Side-chain replacements in a minibinder for a Streptomyces protein

The target is a peptidoglycan binding-like domain-containing protein from Streptomyces: MNIRKPLARLGFVTASVTLAVTAWAAPAQAHPWASWIGYGQPNDSHGVVCFQDLFNDLWWKTGYHPIAEDRIFGPDTDGAIRAFQQWKGLRPDGIVGPATGTALLDETRDNWQGCDYYIPSY

The starting design is a 69-residue minibinder: SFEEKEEELLAWAEEVLAFLVRRFERRMRKAGGEGAILVRERRAYLLREFEKVFDAKYEELVRAHLASQ

Predicted complex (target, then binder):
Amino acid sequence: MNIRKPLARLGFVTASVTLAVTAWAAPAQAHPWASWIGYGQPNDSHGVVCFQDLFNDLWWKTGYHPIAEDRIFGPDTDGAIRAFQQWKGLRPDGIVGPATGTALLDETRDNWQGCDYYIPSY
Amino acid sequence: SFEEKEEELLAWAEEVLAFLVRRFERRMRKAGGEGAILVRERRAYLLREFEKVFDAKYEELVRAHLASQ
Repeated sequence: MNIRKPLARLGFVTASVTLAVTAWAAPAQAHPWASWIGYGQPNDSHGVVCFQDLFNDLWWKTGYHPIAEDRIFGPDTDGAIRAFQQWKGLRPDGIVGPATGTALLDETRDNWQGCDYYIPSY
Repeated sequence: SFEEKEEELLAWAEEVLAFLVRRFERRMRKAGGEGAILVRERRAYLLREFEKVFDAKYEELVRAHLASQ
């Protein structure tokens, strides 16, 4: 019985410069004043699409599904926020404030689109 | 059976990889100059993260199978 399959069967091509990701991204700046996201929150459309885009890079870690990147907060984005919060061990209240925002930016290491400006963080 | 669980894991991995590839093709079409470098760096990072998760899932699948023998 073959109990291990190589990733090569998947056609997985590492364009395998294992870049040491010492990304030259500027250090993330704390933005606790950025628009919060969730039911009853300001839901600035740039913050919403930033959450949606960043979540879609990691949905497969959370057990949720990819969501539309449509700048509109709705039930699918609420579900994604809660799934991300549960995966990180945060309170799953569907609210992206500084705690959830900091966790999201840290997990995705994404400062290349300016999302640290639009996602609340400490 | 092990073979069925293995096939499910590989199908999931193919789905995730296809999704990530489509995302990076879209980002590369929009990128220019320094943006393309950052998109490639993020792609490499996310693919490495996925490989870690896949390897952990596969090792757990093997462990569970051996424990059931």

Two binder helices face a site of mixed chemistry. The target presents acidic Asp53, Asp57 and Glu69, aromatic Trp59 and Trp60, basic Lys61, the stretch from Glu107 to Trp112, and a largely nonpolar N-terminal segment. All structures and outcomes here come from computer prediction, not measurement. Each candidate is made from, and compared with, the running best, initially the starting design.

What does R23Y do in the binder's first helix?

Prediction: It is expected to hurt greatly. Binder Arg23 forms salt bridges with target Asp53, Asp57 and Glu69 and hydrogen-bonds to the Asp53 backbone. With tyrosine, the binder cannot be placed reliably, probably because a neutral ring cannot complement this acidic cluster.

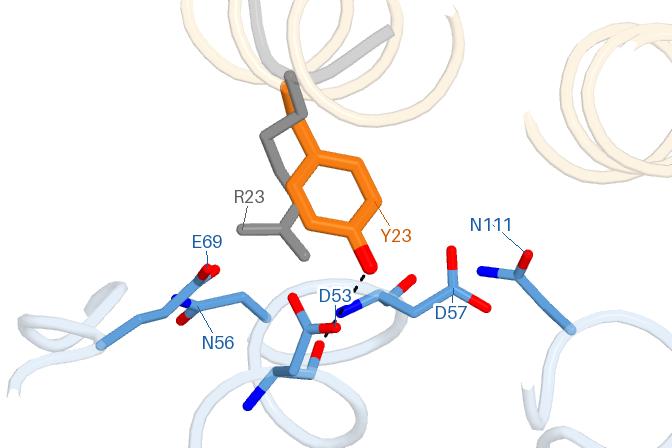
R23Y, with the old side chain gray, the new one orange, and target residues including Asp53, Asp57 and Glu69 blue. Dashes in these pictures mark polar contacts in a single prediction; the description keeps to bonds found in a majority of the models.

How does R42H+L66E fare in the second helix?

Prediction: The modelled interface improves greatly, and this candidate becomes the running best. Binder His42 keeps arginine's hydrogen bond to the target Thr108 backbone but gives up the Asp57 salt bridge and Trp112 contact. Binder Tyr45 now meets target Thr108 and hydrogen-bonds to the Glu107 backbone, while binder Glu66 only grazes target Ile3. The shorter histidine may let the helix settle better, though neither replacement is tested alone.

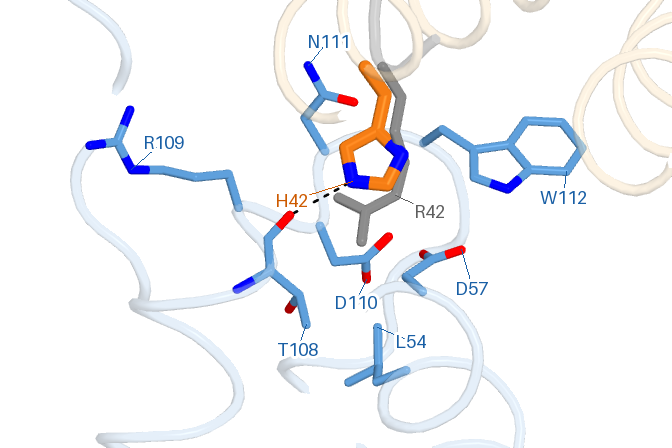
R42H beside target Asp57, Thr108, Asp110 and Trp112.

What follows from R27L+E49G?

Prediction: Predicted binding is much weaker, with no dependable arrangement of the complex. The replacements remove the charges that pair binder Arg27 with target Asp53 and Asp57, and binder Glu49 with target Lys61. Either loss could be responsible, and glycine may also loosen the helix.

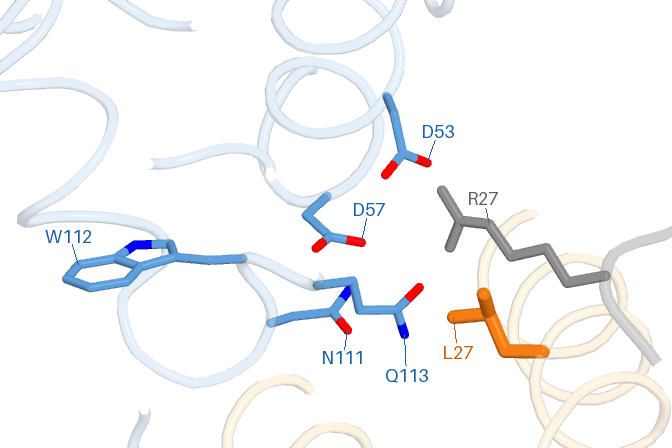
R27L beside target Asp53, Asp57 and Trp112.

What is the effect of V21K?

Prediction: It is computed to be favorable and joins the running best. Neither valine nor lysine holds a contact with the target here. Elsewhere, binder Glu51 gains contact with target Phe12, and binder Tyr58 and Val62 with target Met1. The benefit seems indirect, and local contacts do not explain it.

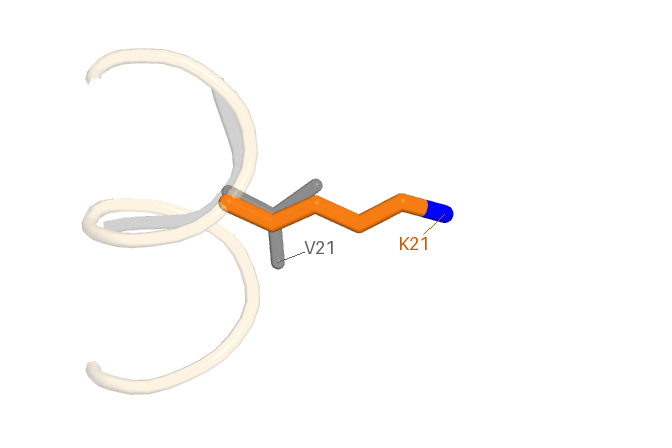
V21K, with no target residue near enough to draw.

How does the interface respond to F19Y?

Prediction: The modelled interface is about as good as before, so the binder retains Phe19. Both rings lie against target Asn56, Trp59 and Pro66. Tyrosine adds a hydrogen bond to Asn56, which may merely repay the cost of taking its hydroxyl out of water.

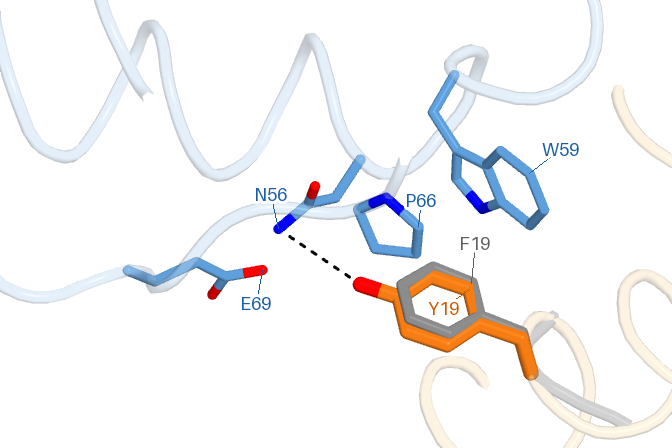
F19Y among target Asn56, Trp59 and Pro66.

What happens with V62L?

Prediction: Little change is expected, and the running best stands. Binder Val62 touches target Met1, whereas leucine finds no lasting partner. Binder Tyr58 also loses Met1, suggesting that contact with the target's very tip is worth little.

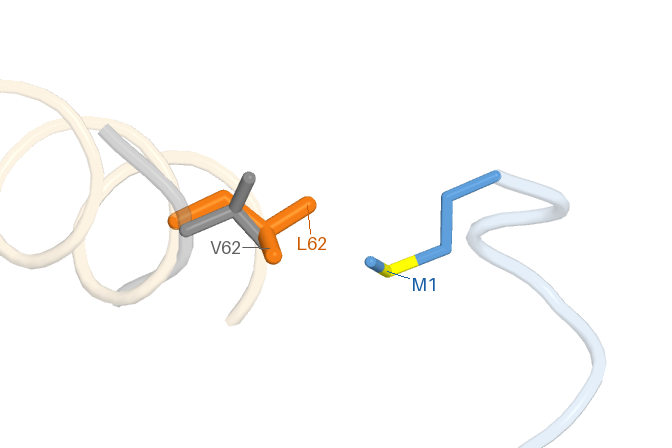
V62L near target Met1.

Where does E34Q+E51F rank?

Prediction: It is computed to be roughly neutral and is not kept. Binder Glu34 rests on target Trp24, while binder Glu51 touches target Phe12 and hydrogen-bonds to Thr14. Neither new side chain keeps these contacts, and other packing on target Leu7 and Phe12 also lapses, so this region appears forgiving.

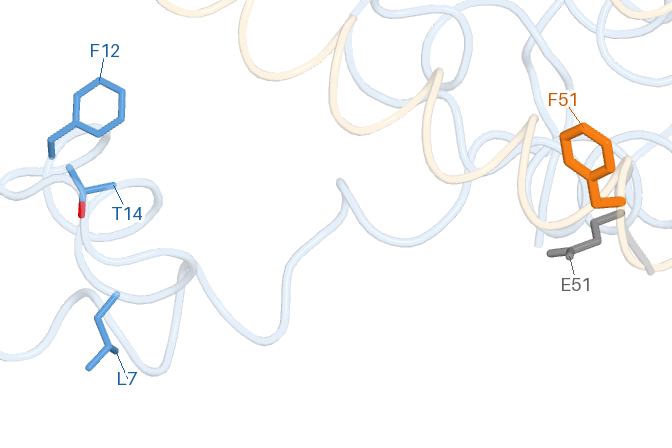
E51F near target Leu7, Phe12 and Thr14.

What does V16M+R23N do?

Prediction: The modelled interface deteriorates sharply, leaving the binder's placement uncertain. Binder Val16 sits against target Trp59 and Trp60, where methionine would need more room. Asparagine at binder position 23 lacks the reach and charge that arginine brings to the acidic cluster. The outcome resembles R23Y, although both replacements may contribute.

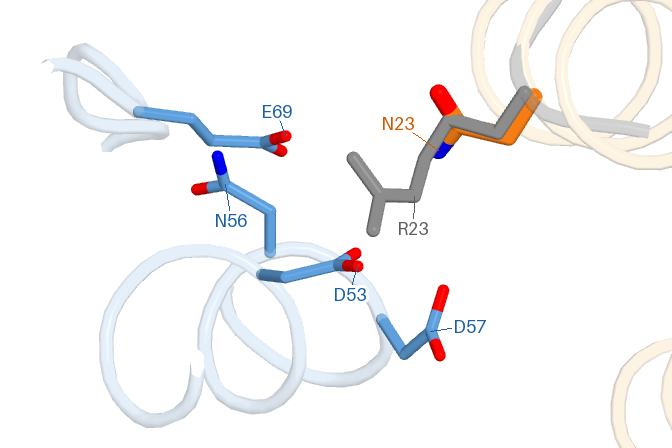
R23N laid onto the earlier design's pose, with target Asp53, Asn56, Asp57 and Glu69.

How does V16L+E59V compare?

Prediction: Predicted binding is weaker. Binder Leu16 still meets target Trp59 and Trp60, but binder Trp12 loses its contact with Trp60, perhaps displaced by the larger neighbor. Binder position 59 has no stable target contact either way, yet valine suits helices less well than glutamate and could share the blame.

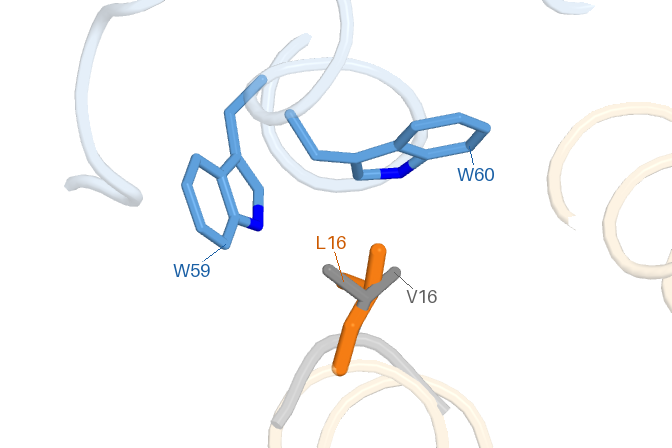
V16L against target Trp59 and Trp60.

What comes of E49Q+Y58F?

Prediction: The pair is computed to be strongly unfavorable. At binder position 49, the salt bridge to target Lys61 becomes a hydrogen bond. Binder Phe58 keeps tyrosine's contacts with target Ile3 and Pro6 but loses Met1. Since V62L sheds Met1 contacts harmlessly, the lost charge pair is the likelier cause, though it is not isolated.

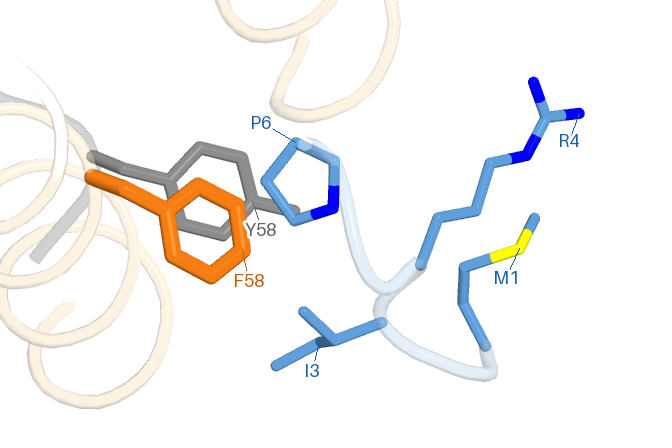
Y58F beside target Met1, Ile3 and Pro6.

How does R26L+E59S turn out?

Prediction: Predicted binding hardly moves, and the running best stays. Leucine forfeits the salt bridges from binder Arg26 to target Asp53 and Glu69, while binder Ser59 just brushes target Ile3. Those bridges may be dispensable because binder Arg23 already engages both acids.

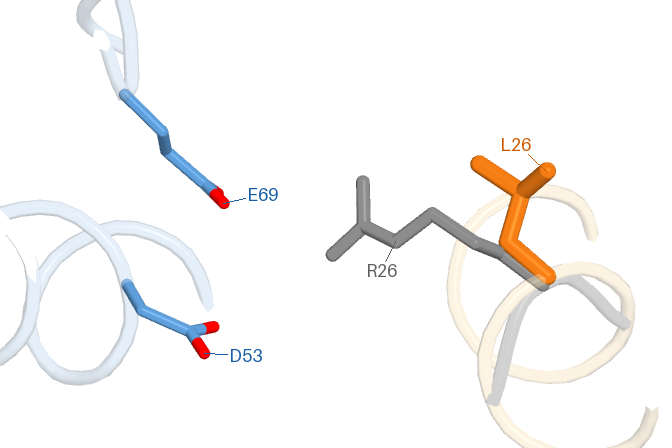
R26L near target Asp53 and Glu69.

What should be expected of R23K+E41A?

Prediction: The modelled interface holds level, and the pair is not adopted. Binder Lys23 reproduces arginine's salt bridges to target Asp53, Asp57 and Glu69, along with the backbone hydrogen bond. Binder Ala41 makes only glancing contact with target Val17, Ala20 and Trp24. A long, positive side chain seems to be what binder position 23 requires.

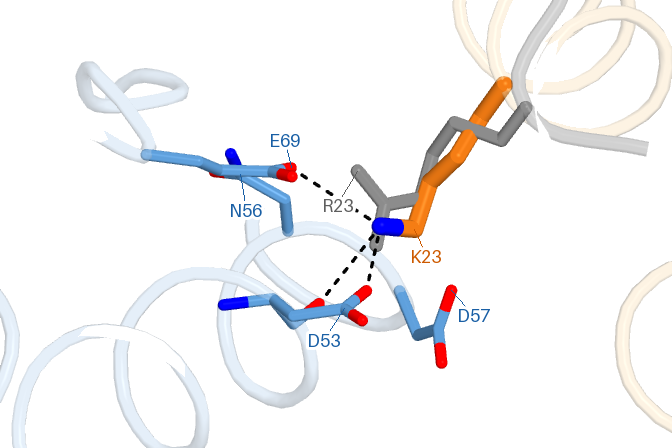
R23K among target Asp53, Asn56, Asp57 and Glu69.

How does L10E+E41V fare?

Prediction: It is expected neither to help nor to hurt, and is set aside. Binder position 10 loses its contact with target Pro6, while binder Val41 gains one with target Val21. These changes may each be minor, or they may cancel.

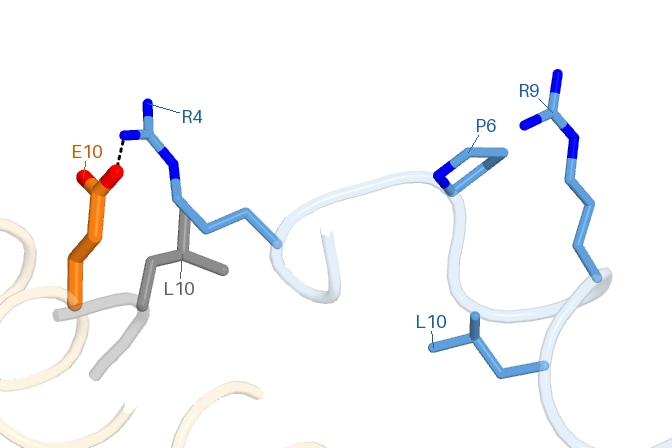
L10E near target Pro6, Arg9 and Leu10.

What is the effect of F2W+R23L?

Prediction: This candidate is expected to hurt badly. Binder Leu23 only skims target Asn56 and Asp57, and arginine's salt bridges are gone. Binder His42 also trades its hydrogen bond to target Thr108 for one to Asp57. Binder position 2 has no regular partner before or after, which points to the missing charge.

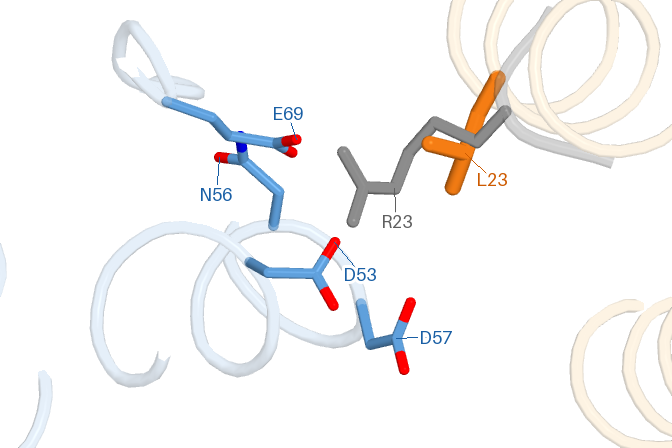
R23L beside target Asp53, Asn56, Asp57 and Glu69.

What happens with H42W?

Prediction: The modelled interface deteriorates. Binder His42 hydrogen-bonds to the target Thr108 backbone and touches Asp110, whereas tryptophan bonds to target Asp57 and leans on Trp112. The original arginine also engages Asp57 and Trp112, so a compact residue directed toward Thr108 and Asp110 may fit better than either larger one.

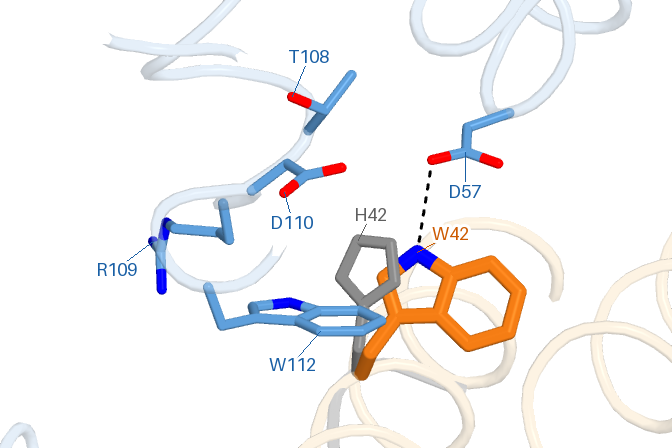
H42W among target Asp57, Thr108, Asp110 and Trp112.

Where does L10I+H42G rank?

Prediction: Predicted binding is far weaker. Binder Ile10 preserves the contact with target Pro6, but binder Gly42 loses histidine's hold on target Thr108 and Asp110. Glycine is the more plausible cause, as it removes a side chain and tends to destabilize helices, but the effects are not separated.

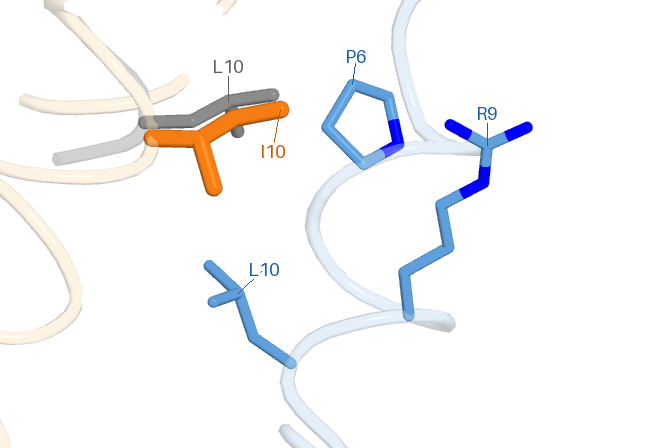
L10I near target Pro6, Arg9 and Leu10.

What does E59K do?

Prediction: The charge reversal is computed to make little difference and is not carried forward. Neither side chain engages the target consistently. Binder Glu51 loses its hydrogen bond to target Thr14, again suggesting that this bond is optional.

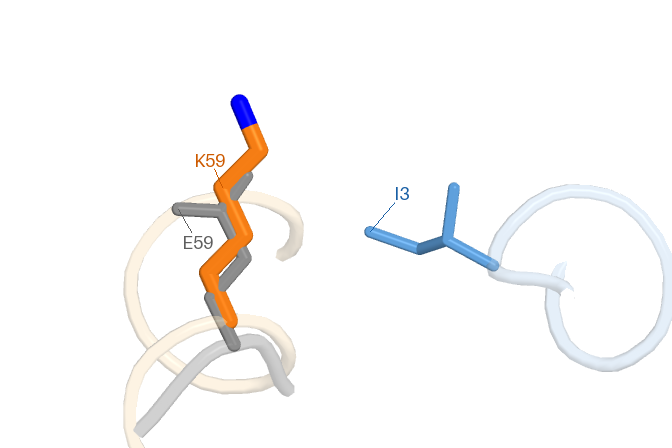
E59K near target Ile3.

How does L46Y+E49Q compare?

Prediction: It is computed to be highly unfavorable, and no trustworthy binding geometry emerges. Binder Leu46 lies against target Asp57, where tyrosine might crowd the neighboring salt bridges. Binder Gln49 also lacks the charge that pairs with target Lys61, so either replacement could be at fault.

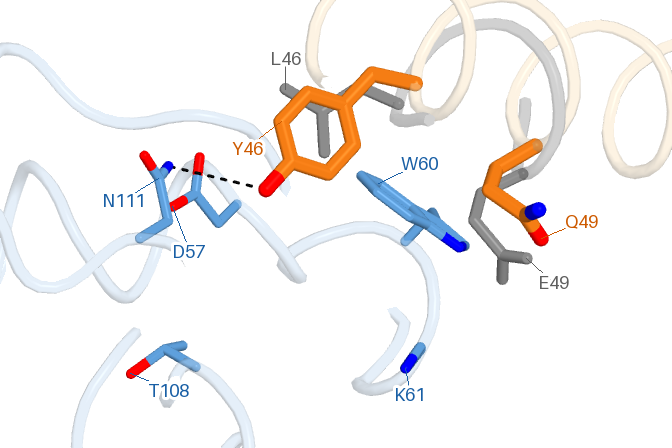
L46Y+E49Q with target Asp57, Trp60, Lys61 and Thr108.

What follows from W12F?

Prediction: Predicted binding is about the same, leaving the running best in place. Binder Trp12 touches target Trp60, and phenylalanine reaches both Trp59 and Trp60. Either aromatic ring appears able to cover this nonpolar surface.

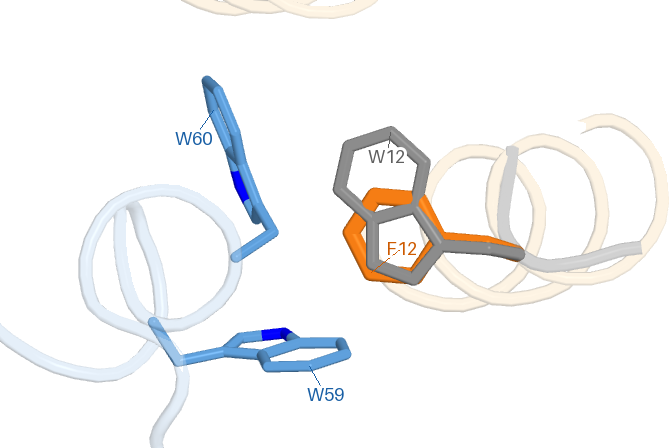
W12F against target Trp59 and Trp60.

The overall best design carries V21K+R42H+L66E, with a confidently modelled interface and much stronger predicted binding than the start: SFEEKEEELLAWAEEVLAFLKRRFERRMRKAGGEGAILVREHRAYLLREFEKVFDAKYEELVRAHEASQ

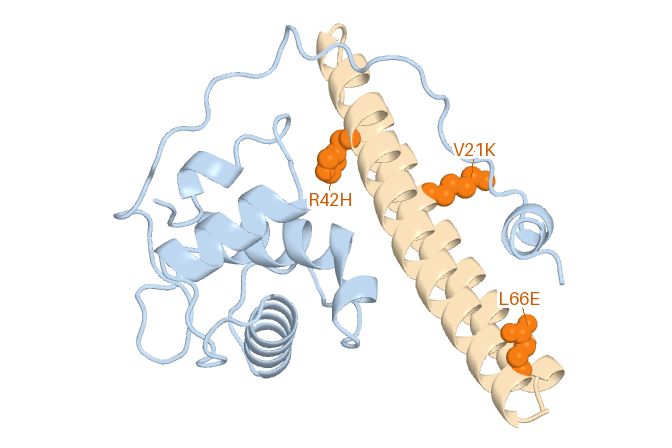
The whole final complex, with the target pale blue, the binder pale orange and the side chains changed by V21K+R42H+L66E as orange spheres.

The predictions most clearly favor a long, positive side chain at binder position 23, facing target Asp53, Asp57 and Glu69. Arginine or lysine serves, while every candidate with a neutral residue there falls far behind. They also favor keeping binder Arg27 against the acidic patch, Leu46 against target Asp57, and Glu49 opposite target Lys61, although that evidence comes only from paired replacements.

At binder position 42, the preferred designs have histidine bonded to the target Thr108 backbone, with binder Tyr45 alongside. Tryptophan there is best avoided, and probably glycine too. Over target Trp59 and Trp60, the predictions accept either aromatic residue tried at binder positions 12 and 19, and lean toward valine over longer side chains at 16. They also favor binder Lys21, despite its lack of direct contact. Binder positions 10, 26, 34, 41, 51, 59 and 62 appear more tolerant, and an added hydrogen bond or nonpolar contact does not by itself mean stronger predicted binding.